Nanobody variants against an Asgard 4Fe-4S dicluster protein

The target was a 4Fe-4S dicluster domain-containing protein from the Asgard group, possibly a single domain of it. No nanobody here was ever made or assayed, and all structures and outcomes are computed predictions.

Target sequence: MDIKIKEEYCKGCEYCIEVCPQEIFQKSKRYNEKGYNVPELNNSKSCTGCKKCELICPEMAITISKEEENKKK

Starting nanobody: QVQLVESGGGLVQVGGSLRLSCVVSGSVEDLDLMGWYRQAPGKRREMVADIFRSGRTFYAGSVKGRFTISRDNAKKTSYLQMNNVKPEDTGVYYCRLVDYEAYWGQGTQVTVSS

Co-folded model of the target and the binder:
Amino acid sequence: MDIKIKEEYCKGCEYCIEVCPQEIFQKSKRYNEKGYNVPELNNSKSCTGCKKCELICPEMAITISKEEENKKK
Amino acid sequence: QVQLVESGGGLVQVGGSLRLSCVVSGSVEDLDLMGWYRQAPGKRREMVADIFRSGRTFYAGSVKGRFTISRDNAKKTSYLQMNNVKPEDTGVYYCRLVDYEAYWGQGTQVTVSS
Repeated sequence: MDIKIKEEYCKGCEYCIEVCPQEIFQKSKRYNEKGYNVPELNNSKSCTGCKKCELICPEMAITISKEEENKKK
Repeated sequence: QVQLVESGGGLVQVGGSLRLSCVVSGSVEDLDLMGWYRQAPGKRREMVADIFRSGRTFYAGSVKGRFTISRDNAKKTSYLQMNNVKPEDTGVYYCRLVDYEAYWGQGTQVTVSS
């Protein structure tokens, strides 16, 4: 699964961290240009593609796609 | 089919209290997020409070310390306790449920009178 985070849209609400059943997202030490703490991917976890994070993000900052089909969508 | 039905709206005096309820009916596997939004005339719908299945809560700054969200998972119900209400709290209050899809109720009117 290809997981994209548009960090410039993020406002640090942490909803993606809370909702992900596979714990793909975790707090990072990075801040975007507006000063919000952004999430990072936990490389030890595997995304199942449920898209709950995409649905829950109030800023629409997260996109889940299959790598091979990314160009078509 | 999933339905969300709000209740408890009505008239309330400035400084008073009101409790809203939202009951979820239909087949819903996960109740990941239950929340309340509101819309005043001529304004955009805004988040008021959210509660996750874990019990973690989030509030808009304008209601923090005055409103409390809670949920009863056995009854598939969320509650919004509104205390110390202000005229700017007037609007239509919508229940929201997020699972694999997002669902909205039809809304309940809250009017704060002086």

Numbering runs sequentially along each chain, without an antibody scheme. The target's site comprised helical residues Tyr15, Glu18, Val19, Lys52, Leu55 and Ile56, together with loop residues including Glu14 and Cys20. It thus offered nonpolar side chains alongside both acidic and basic ones. Every mutation was made in the nanobody, on the current lead, which at first was the starting design.

Variant 1. The variant with serine 54 to aspartate and phenylalanine 58 to arginine, both in CDR2, was predicted to bind worse. Ser54 had hydrogen-bonded to the target's Glu18, and Phe58 had rested against its Tyr15. The variant could not be placed with confidence. Like charges near Glu18 or the loss of aromatic packing could have been responsible.

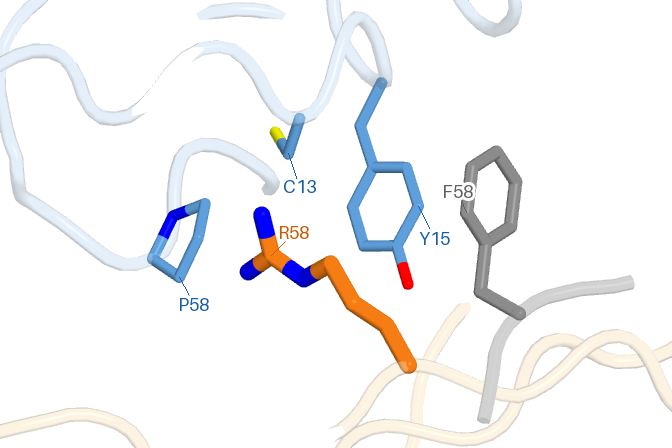
Phenylalanine 58 to arginine near the target's Cys13, Tyr15 and Pro58, with the old side chain gray, the new one orange and target residues blue. The close-ups each come from a single predicted structure, whose polar contacts are dashed; some don't hold up in repeat predictions, and the text doesn't count them.

Variant 2. For aspartate 32 to tryptophan in CDR1 with phenylalanine 52 to isoleucine in CDR2, the model indicated impaired binding. Asp32 had touched the target's Val19 and formed a salt bridge with its Lys52, while the nanobody's Phe52 had covered target residues Tyr15, Glu18 and Val19. No reliable pose emerged, perhaps because both a charge pair and a broad ring were gone.

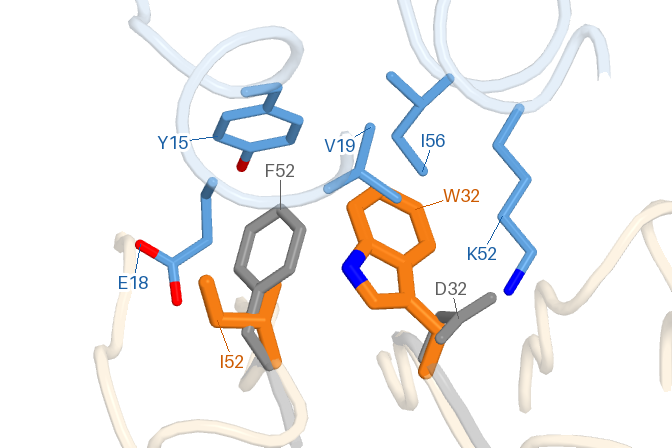
Aspartate 32 to tryptophan and phenylalanine 52 to isoleucine, laid onto the earlier pose by the target's Tyr15, Val19 and Lys52.

Variant 3. Versus the current lead, arginine 56 to methionine with phenylalanine 58 to arginine was expected to bind worse. Arg56, in CDR2, had made a salt bridge to the target's Glu14 and lain along its Glu18. Methionine could not supply that charge, and the ring against the target's Tyr15 was again missing. The placement was uncertain, and the starting design remained the lead.

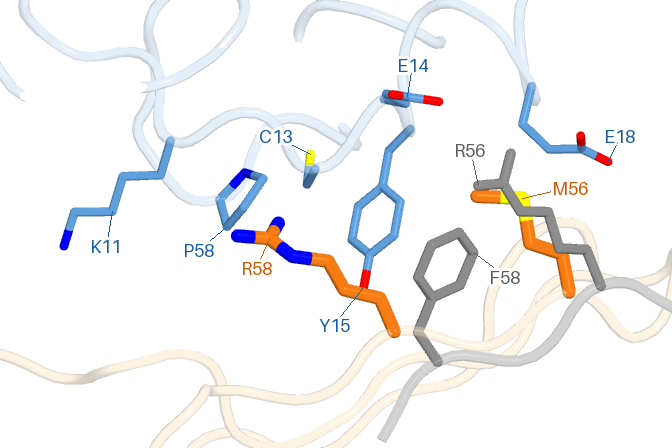
Arginine 56 to methionine and phenylalanine 58 to arginine beside the target's Glu14, Tyr15 and Glu18.

Variant 4. With serine 54 to arginine and, in CDR3, alanine 102 to serine, predicted affinity rose. Arg54 hydrogen-bonded to the backbone of the target's Glu18, replacing the serine's bond to that residue. Ser102, like alanine, only grazed the target's Leu55, and the nanobody's Leu33 gained contact with the target's Tyr15. Positive charge plausibly suited this acidic stretch, although neither mutation was tried alone. Both were carried forward.

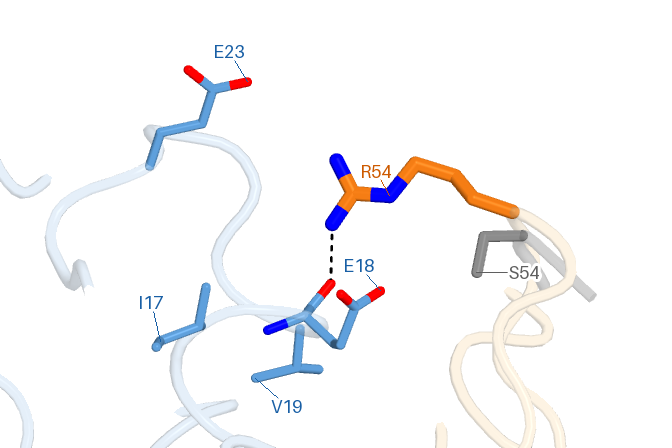
Serine 54 to arginine near the target's Ile17, Glu18, Val19 and Glu23.

Variant 5. With aspartate 30 to glutamate in CDR1 and phenylalanine 52 to asparagine applied, binding was predicted to be greatly reduced. Asp30 had paired with the target's Lys52, and the nanobody's Phe52 by now reached the target's Ile56 as well as Tyr15, Glu18 and Val19. No trustworthy pose was found. Glutamate preserved the charge, so the small polar asparagine on a largely nonpolar patch seemed the likelier cause.

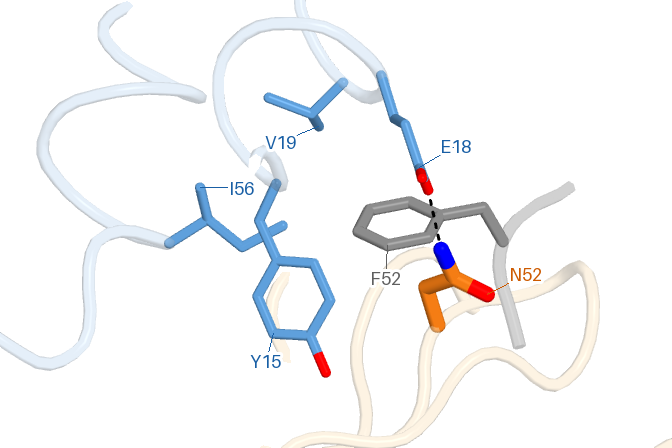
Phenylalanine 52 to asparagine among the target's Tyr15, Glu18, Val19 and Ile56.

Variant 6. For phenylalanine 58 to tyrosine with serine 102 to tyrosine, modelled binding deteriorated. Tyr102 packed against the target's Leu55 and hydrogen-bonded to its backbone. However, Tyr58 kept only the target's Tyr15, where phenylalanine had also touched Glu18, and the nanobody's Phe52 lost the target's Val19 and Ile56. The new contacts apparently did not make up for the lost packing.

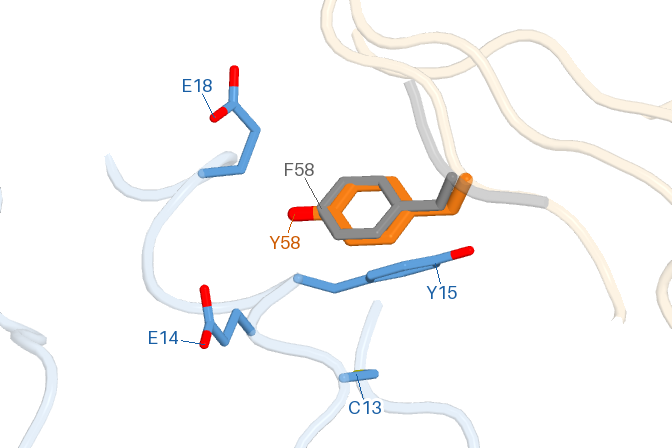
Phenylalanine 58 to tyrosine beside the target's Cys13, Glu14, Tyr15 and Glu18.

Variant 7. The variant with aspartate 50 to glutamate in CDR2 and serine 102 to valine was predicted to bind less well. Asp50 had sat against the target's Tyr15 and hydrogen-bonded to it, whereas Ser102 had contributed little contact. The new arrangement was unresolved. A longer acid may have misaligned that hydrogen bond, though the valine could not be excluded as a cause.

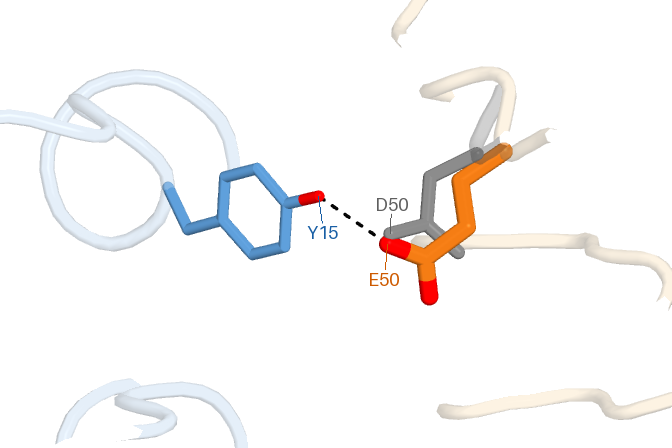
Aspartate 50 to glutamate next to the target's Tyr15.

Variant 8. For aspartate 50 to isoleucine with arginine 54 to phenylalanine, the model indicated severely impaired binding. Neither new side chain could form the earlier hydrogen bonds, from Asp50 to the target's Tyr15 and from Arg54 to the backbone of its Glu18. That loss may explain why no dependable pose was obtained.

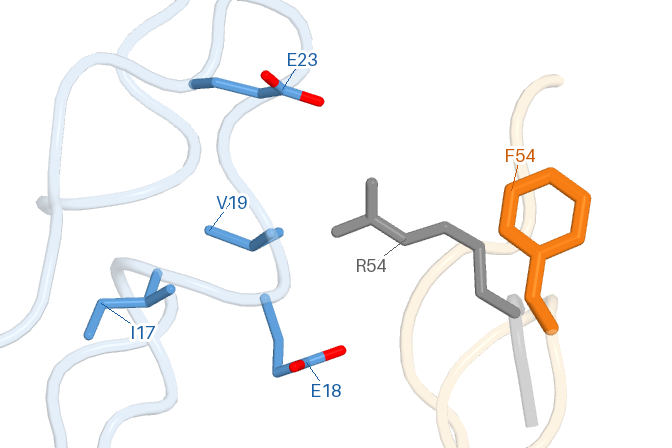
Arginine 54 to phenylalanine, laid onto the earlier pose near the target's Glu18, Val19 and Glu23.

Variant 9. Versus the current lead, tyrosine 100 to lysine in CDR3 was expected to bind better. Tyr100 had leaned on the target's Lys52, whereas Lys100 merely brushed its Leu55. The contacts did not explain the gain, but the mutation was made alone and so could be credited with it. Lys100 was carried forward.

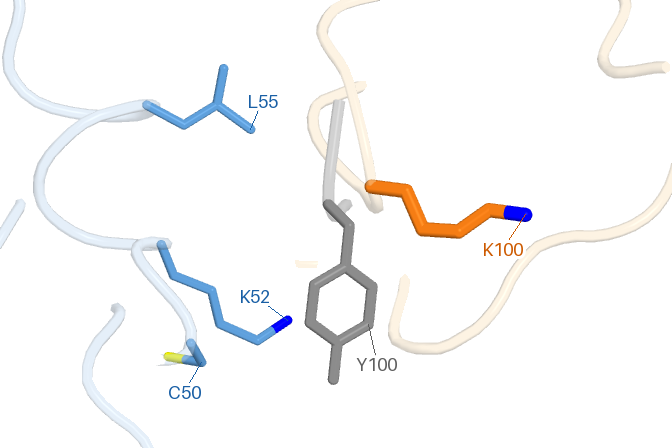
Tyrosine 100 to lysine near the target's Cys50, Lys52 and Leu55.

Variant 10. With arginine 56 to lysine and serine 102 to arginine, predicted affinity stayed about level. Arg56 had formed salt bridges with the target's Glu14 and Glu18, but lysine retained only the packing against Glu18. Arg102 lay against the target's Leu55 and hydrogen-bonded to its backbone. A loss and a gain may have cancelled, and the lead was unchanged.

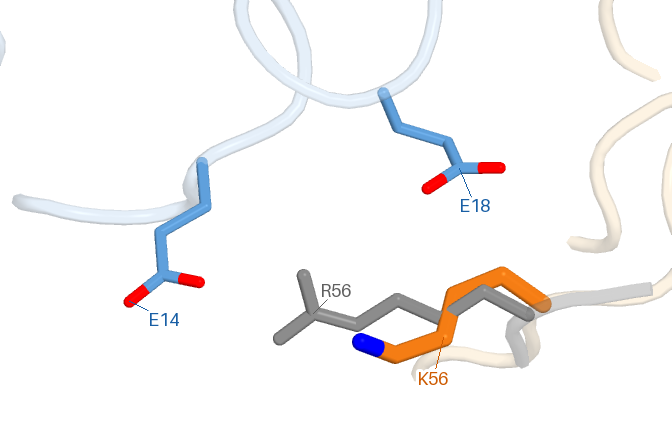
Arginine 56 to lysine beside the target's Glu14 and Glu18.

Variant 11. With aspartate 32 to isoleucine and phenylalanine 58 to aspartate applied, computed binding was sharply reduced. The first mutation removed an acid that had paired with the target's Lys52. The second replaced the ring on the target's Tyr15 with a negative charge near an already acidic surface. Either could have accounted for the poorly defined complex.

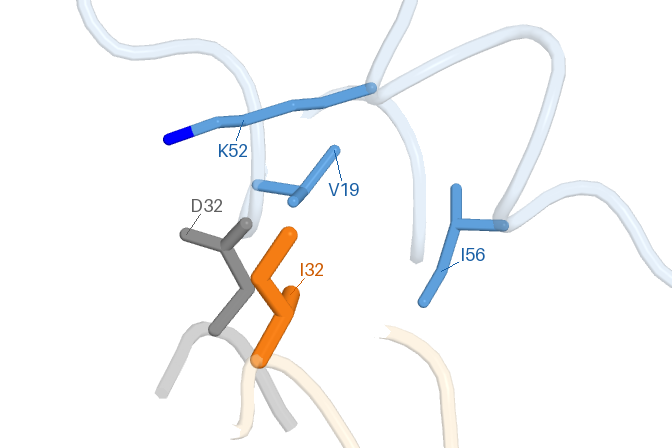
Aspartate 32 to isoleucine near the target's Val19, Lys52 and Ile56.

Variant 12. For phenylalanine 52 to lysine with glutamate 101 to glutamine in CDR3, predicted binding deteriorated greatly. Glu101 had scarcely reached the target's Leu55, while the nanobody's Phe52 had spanned target residues Tyr15, Glu18, Val19 and Ile56. The model gave no firm placement. Exchanging that ring for a flexible, charged chain was probably the more costly change.

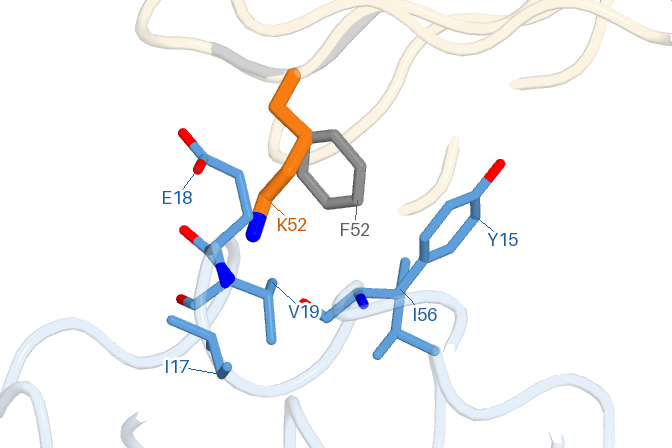
Phenylalanine 52 to lysine, laid onto the earlier pose among the target's Tyr15, Glu18, Val19 and Ile56.

Variant 13. The variant with phenylalanine 52 to leucine and arginine 56 to lysine was predicted to bind worse. Leucine kept the nonpolar character with less surface, and lysine had already failed to reproduce the salt bridges to the target's Glu14 and Glu18 in variant 10. The pose was too uncertain to show which contacts survived.

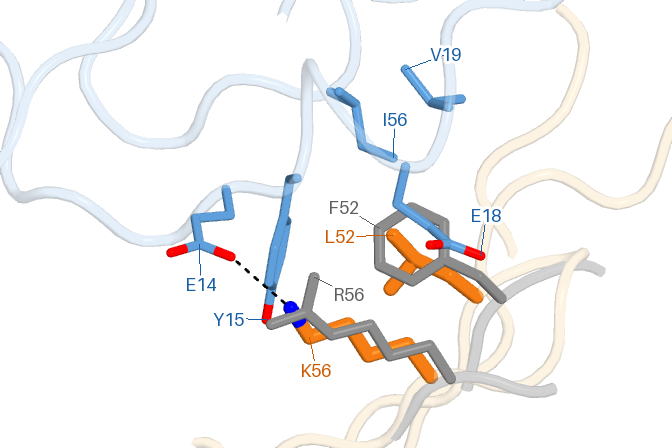
Phenylalanine 52 to leucine and arginine 56 to lysine near the target's Glu14, Tyr15, Glu18, Val19 and Ile56.

Variant 14. For phenylalanine 52 to leucine alone, the model indicated heavily impaired binding. This single change was enough to leave the complex without a credible pose. Nonpolar character alone evidently did not suffice, and the flat ring was probably needed to cover the target's surface from Tyr15 to Ile56. The contacts did not explain why variant 13 had fared less badly.

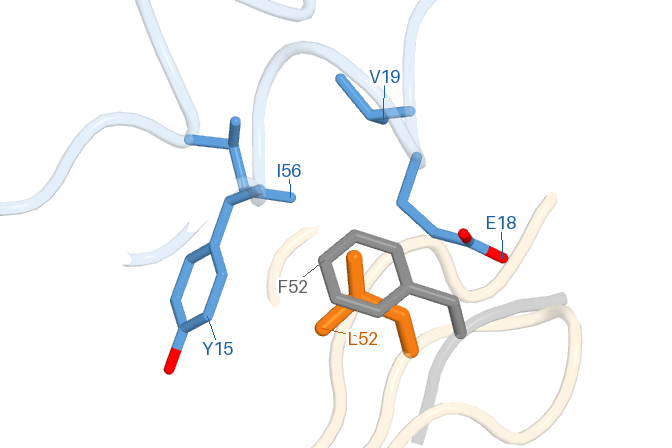
Phenylalanine 52 to leucine among the target's Tyr15, Glu18, Val19 and Ile56.

Variant 15. Versus the current lead, arginine 56 to glycine with phenylalanine 58 to isoleucine was expected to bind far worse. Glycine left no side chain to meet the target's Glu14 and Glu18, and isoleucine offered no ring to its Tyr15. The nanobody could not be positioned reliably, and the two effects were not separable.

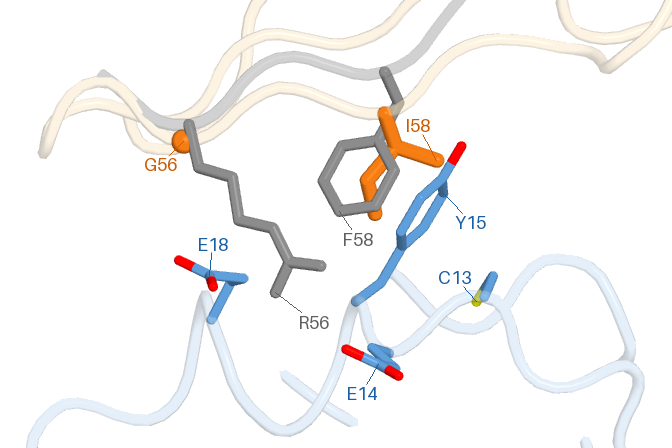
Arginine 56 to glycine and phenylalanine 58 to isoleucine beside the target's Glu14, Tyr15 and Glu18.

Variant 16. With leucine 33 to alanine in CDR1 and serine 102 to isoleucine, predicted affinity rose greatly. Leu33 had packed against the target's Tyr15 and Ile56, whereas alanine only skimmed Ile56. Ile102 settled against the target's Leu55, which the nanobody's Val98 no longer touched. Isoleucine was a natural nonpolar partner for that leucine, and the smaller residue 33 may have eased the fit, but their shares were unknown. Both were carried forward.

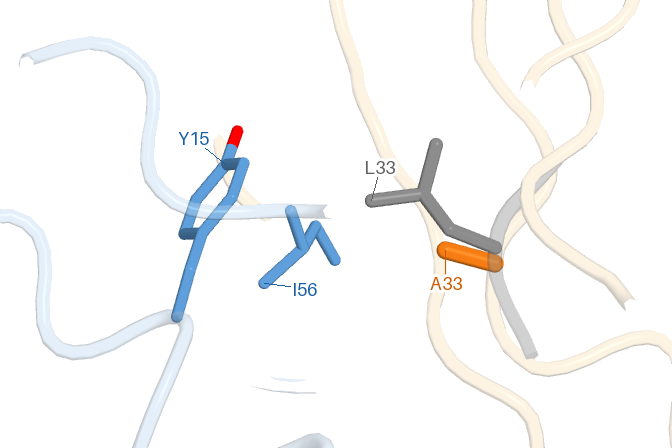
Leucine 33 to alanine near the target's Tyr15 and Ile56.

Variant 17. With isoleucine 102 to glutamine applied, binding was predicted to be much reduced. Isoleucine had packed against the target's Leu55, and the polar glutamine hardly met it. This single mutation suggested that nonpolar packing there mattered in the current lead, although it did not measure what Ala33 contributed.

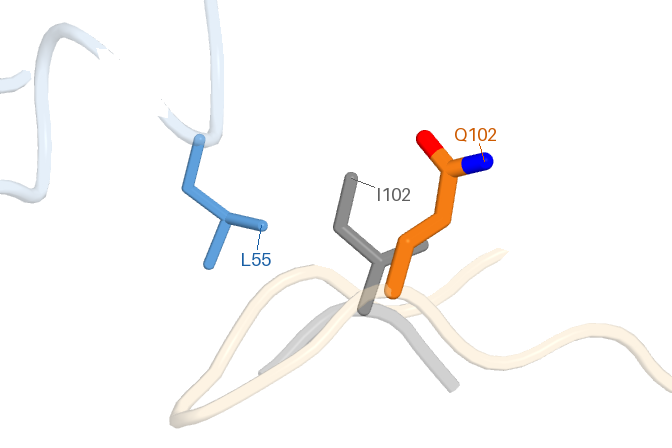
Isoleucine 102 to glutamine next to the target's Leu55.

The best design overall was variant 16, which differed from the start by Ala33, Arg54, Lys100 and Ile102. It was predicted to bind far better than the starting nanobody, with moderate confidence in the modelled interface.

Final nanobody: QVQLVESGGGLVQVGGSLRLSCVVSGSVEDLDAMGWYRQAPGKRREMVADIFRRGRTFYAGSVKGRFTISRDNAKKTSYLQMNNVKPEDTGVYYCRLVDKEIYWGQGTQVTVSS

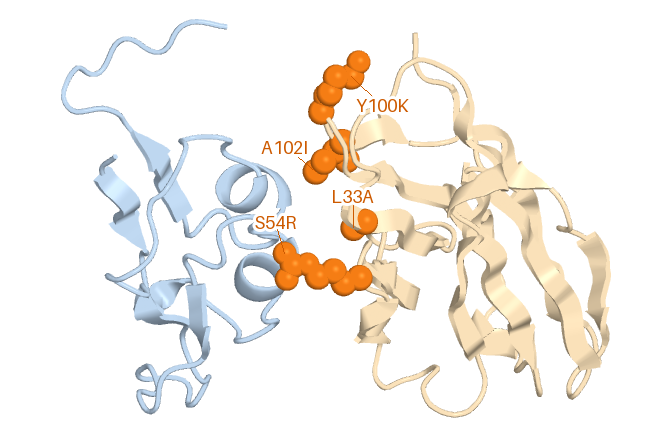
The final complex, with the target pale blue, the nanobody pale orange and side chains that differ from the start as orange spheres.

The predictions favored a nonpolar center supported by charged and polar contacts. The clearest preferences were for the nanobody's Phe52, spread over the target's Tyr15, Glu18, Val19 and Ile56, and for its Ile102 against the target's Leu55. Phe58 on the target's Tyr15 and Val98 on its Ile56 completed the packing. Lysine was preferred to tyrosine at nanobody position 100, and alanine accompanied the gain at 33, though neither made substantial contact.

Around that center, the favored design matched the target's charges. The nanobody's Asp30 and Asp32 paired with the target's Lys52, and its Arg56 with the target's Glu14 and Glu18. Asp50 hydrogen-bonded to the target's Tyr15, and Arg54, in the final model, to the backbone of its Cys20.

The predictions argued most directly against replacing the nanobody's Phe52, even with leucine, or putting glutamine at 102. From paired mutations, and so less certainly, they also disfavored replacing its Asp32, Asp50 or Phe58, or giving up positive charge at 54 or 56.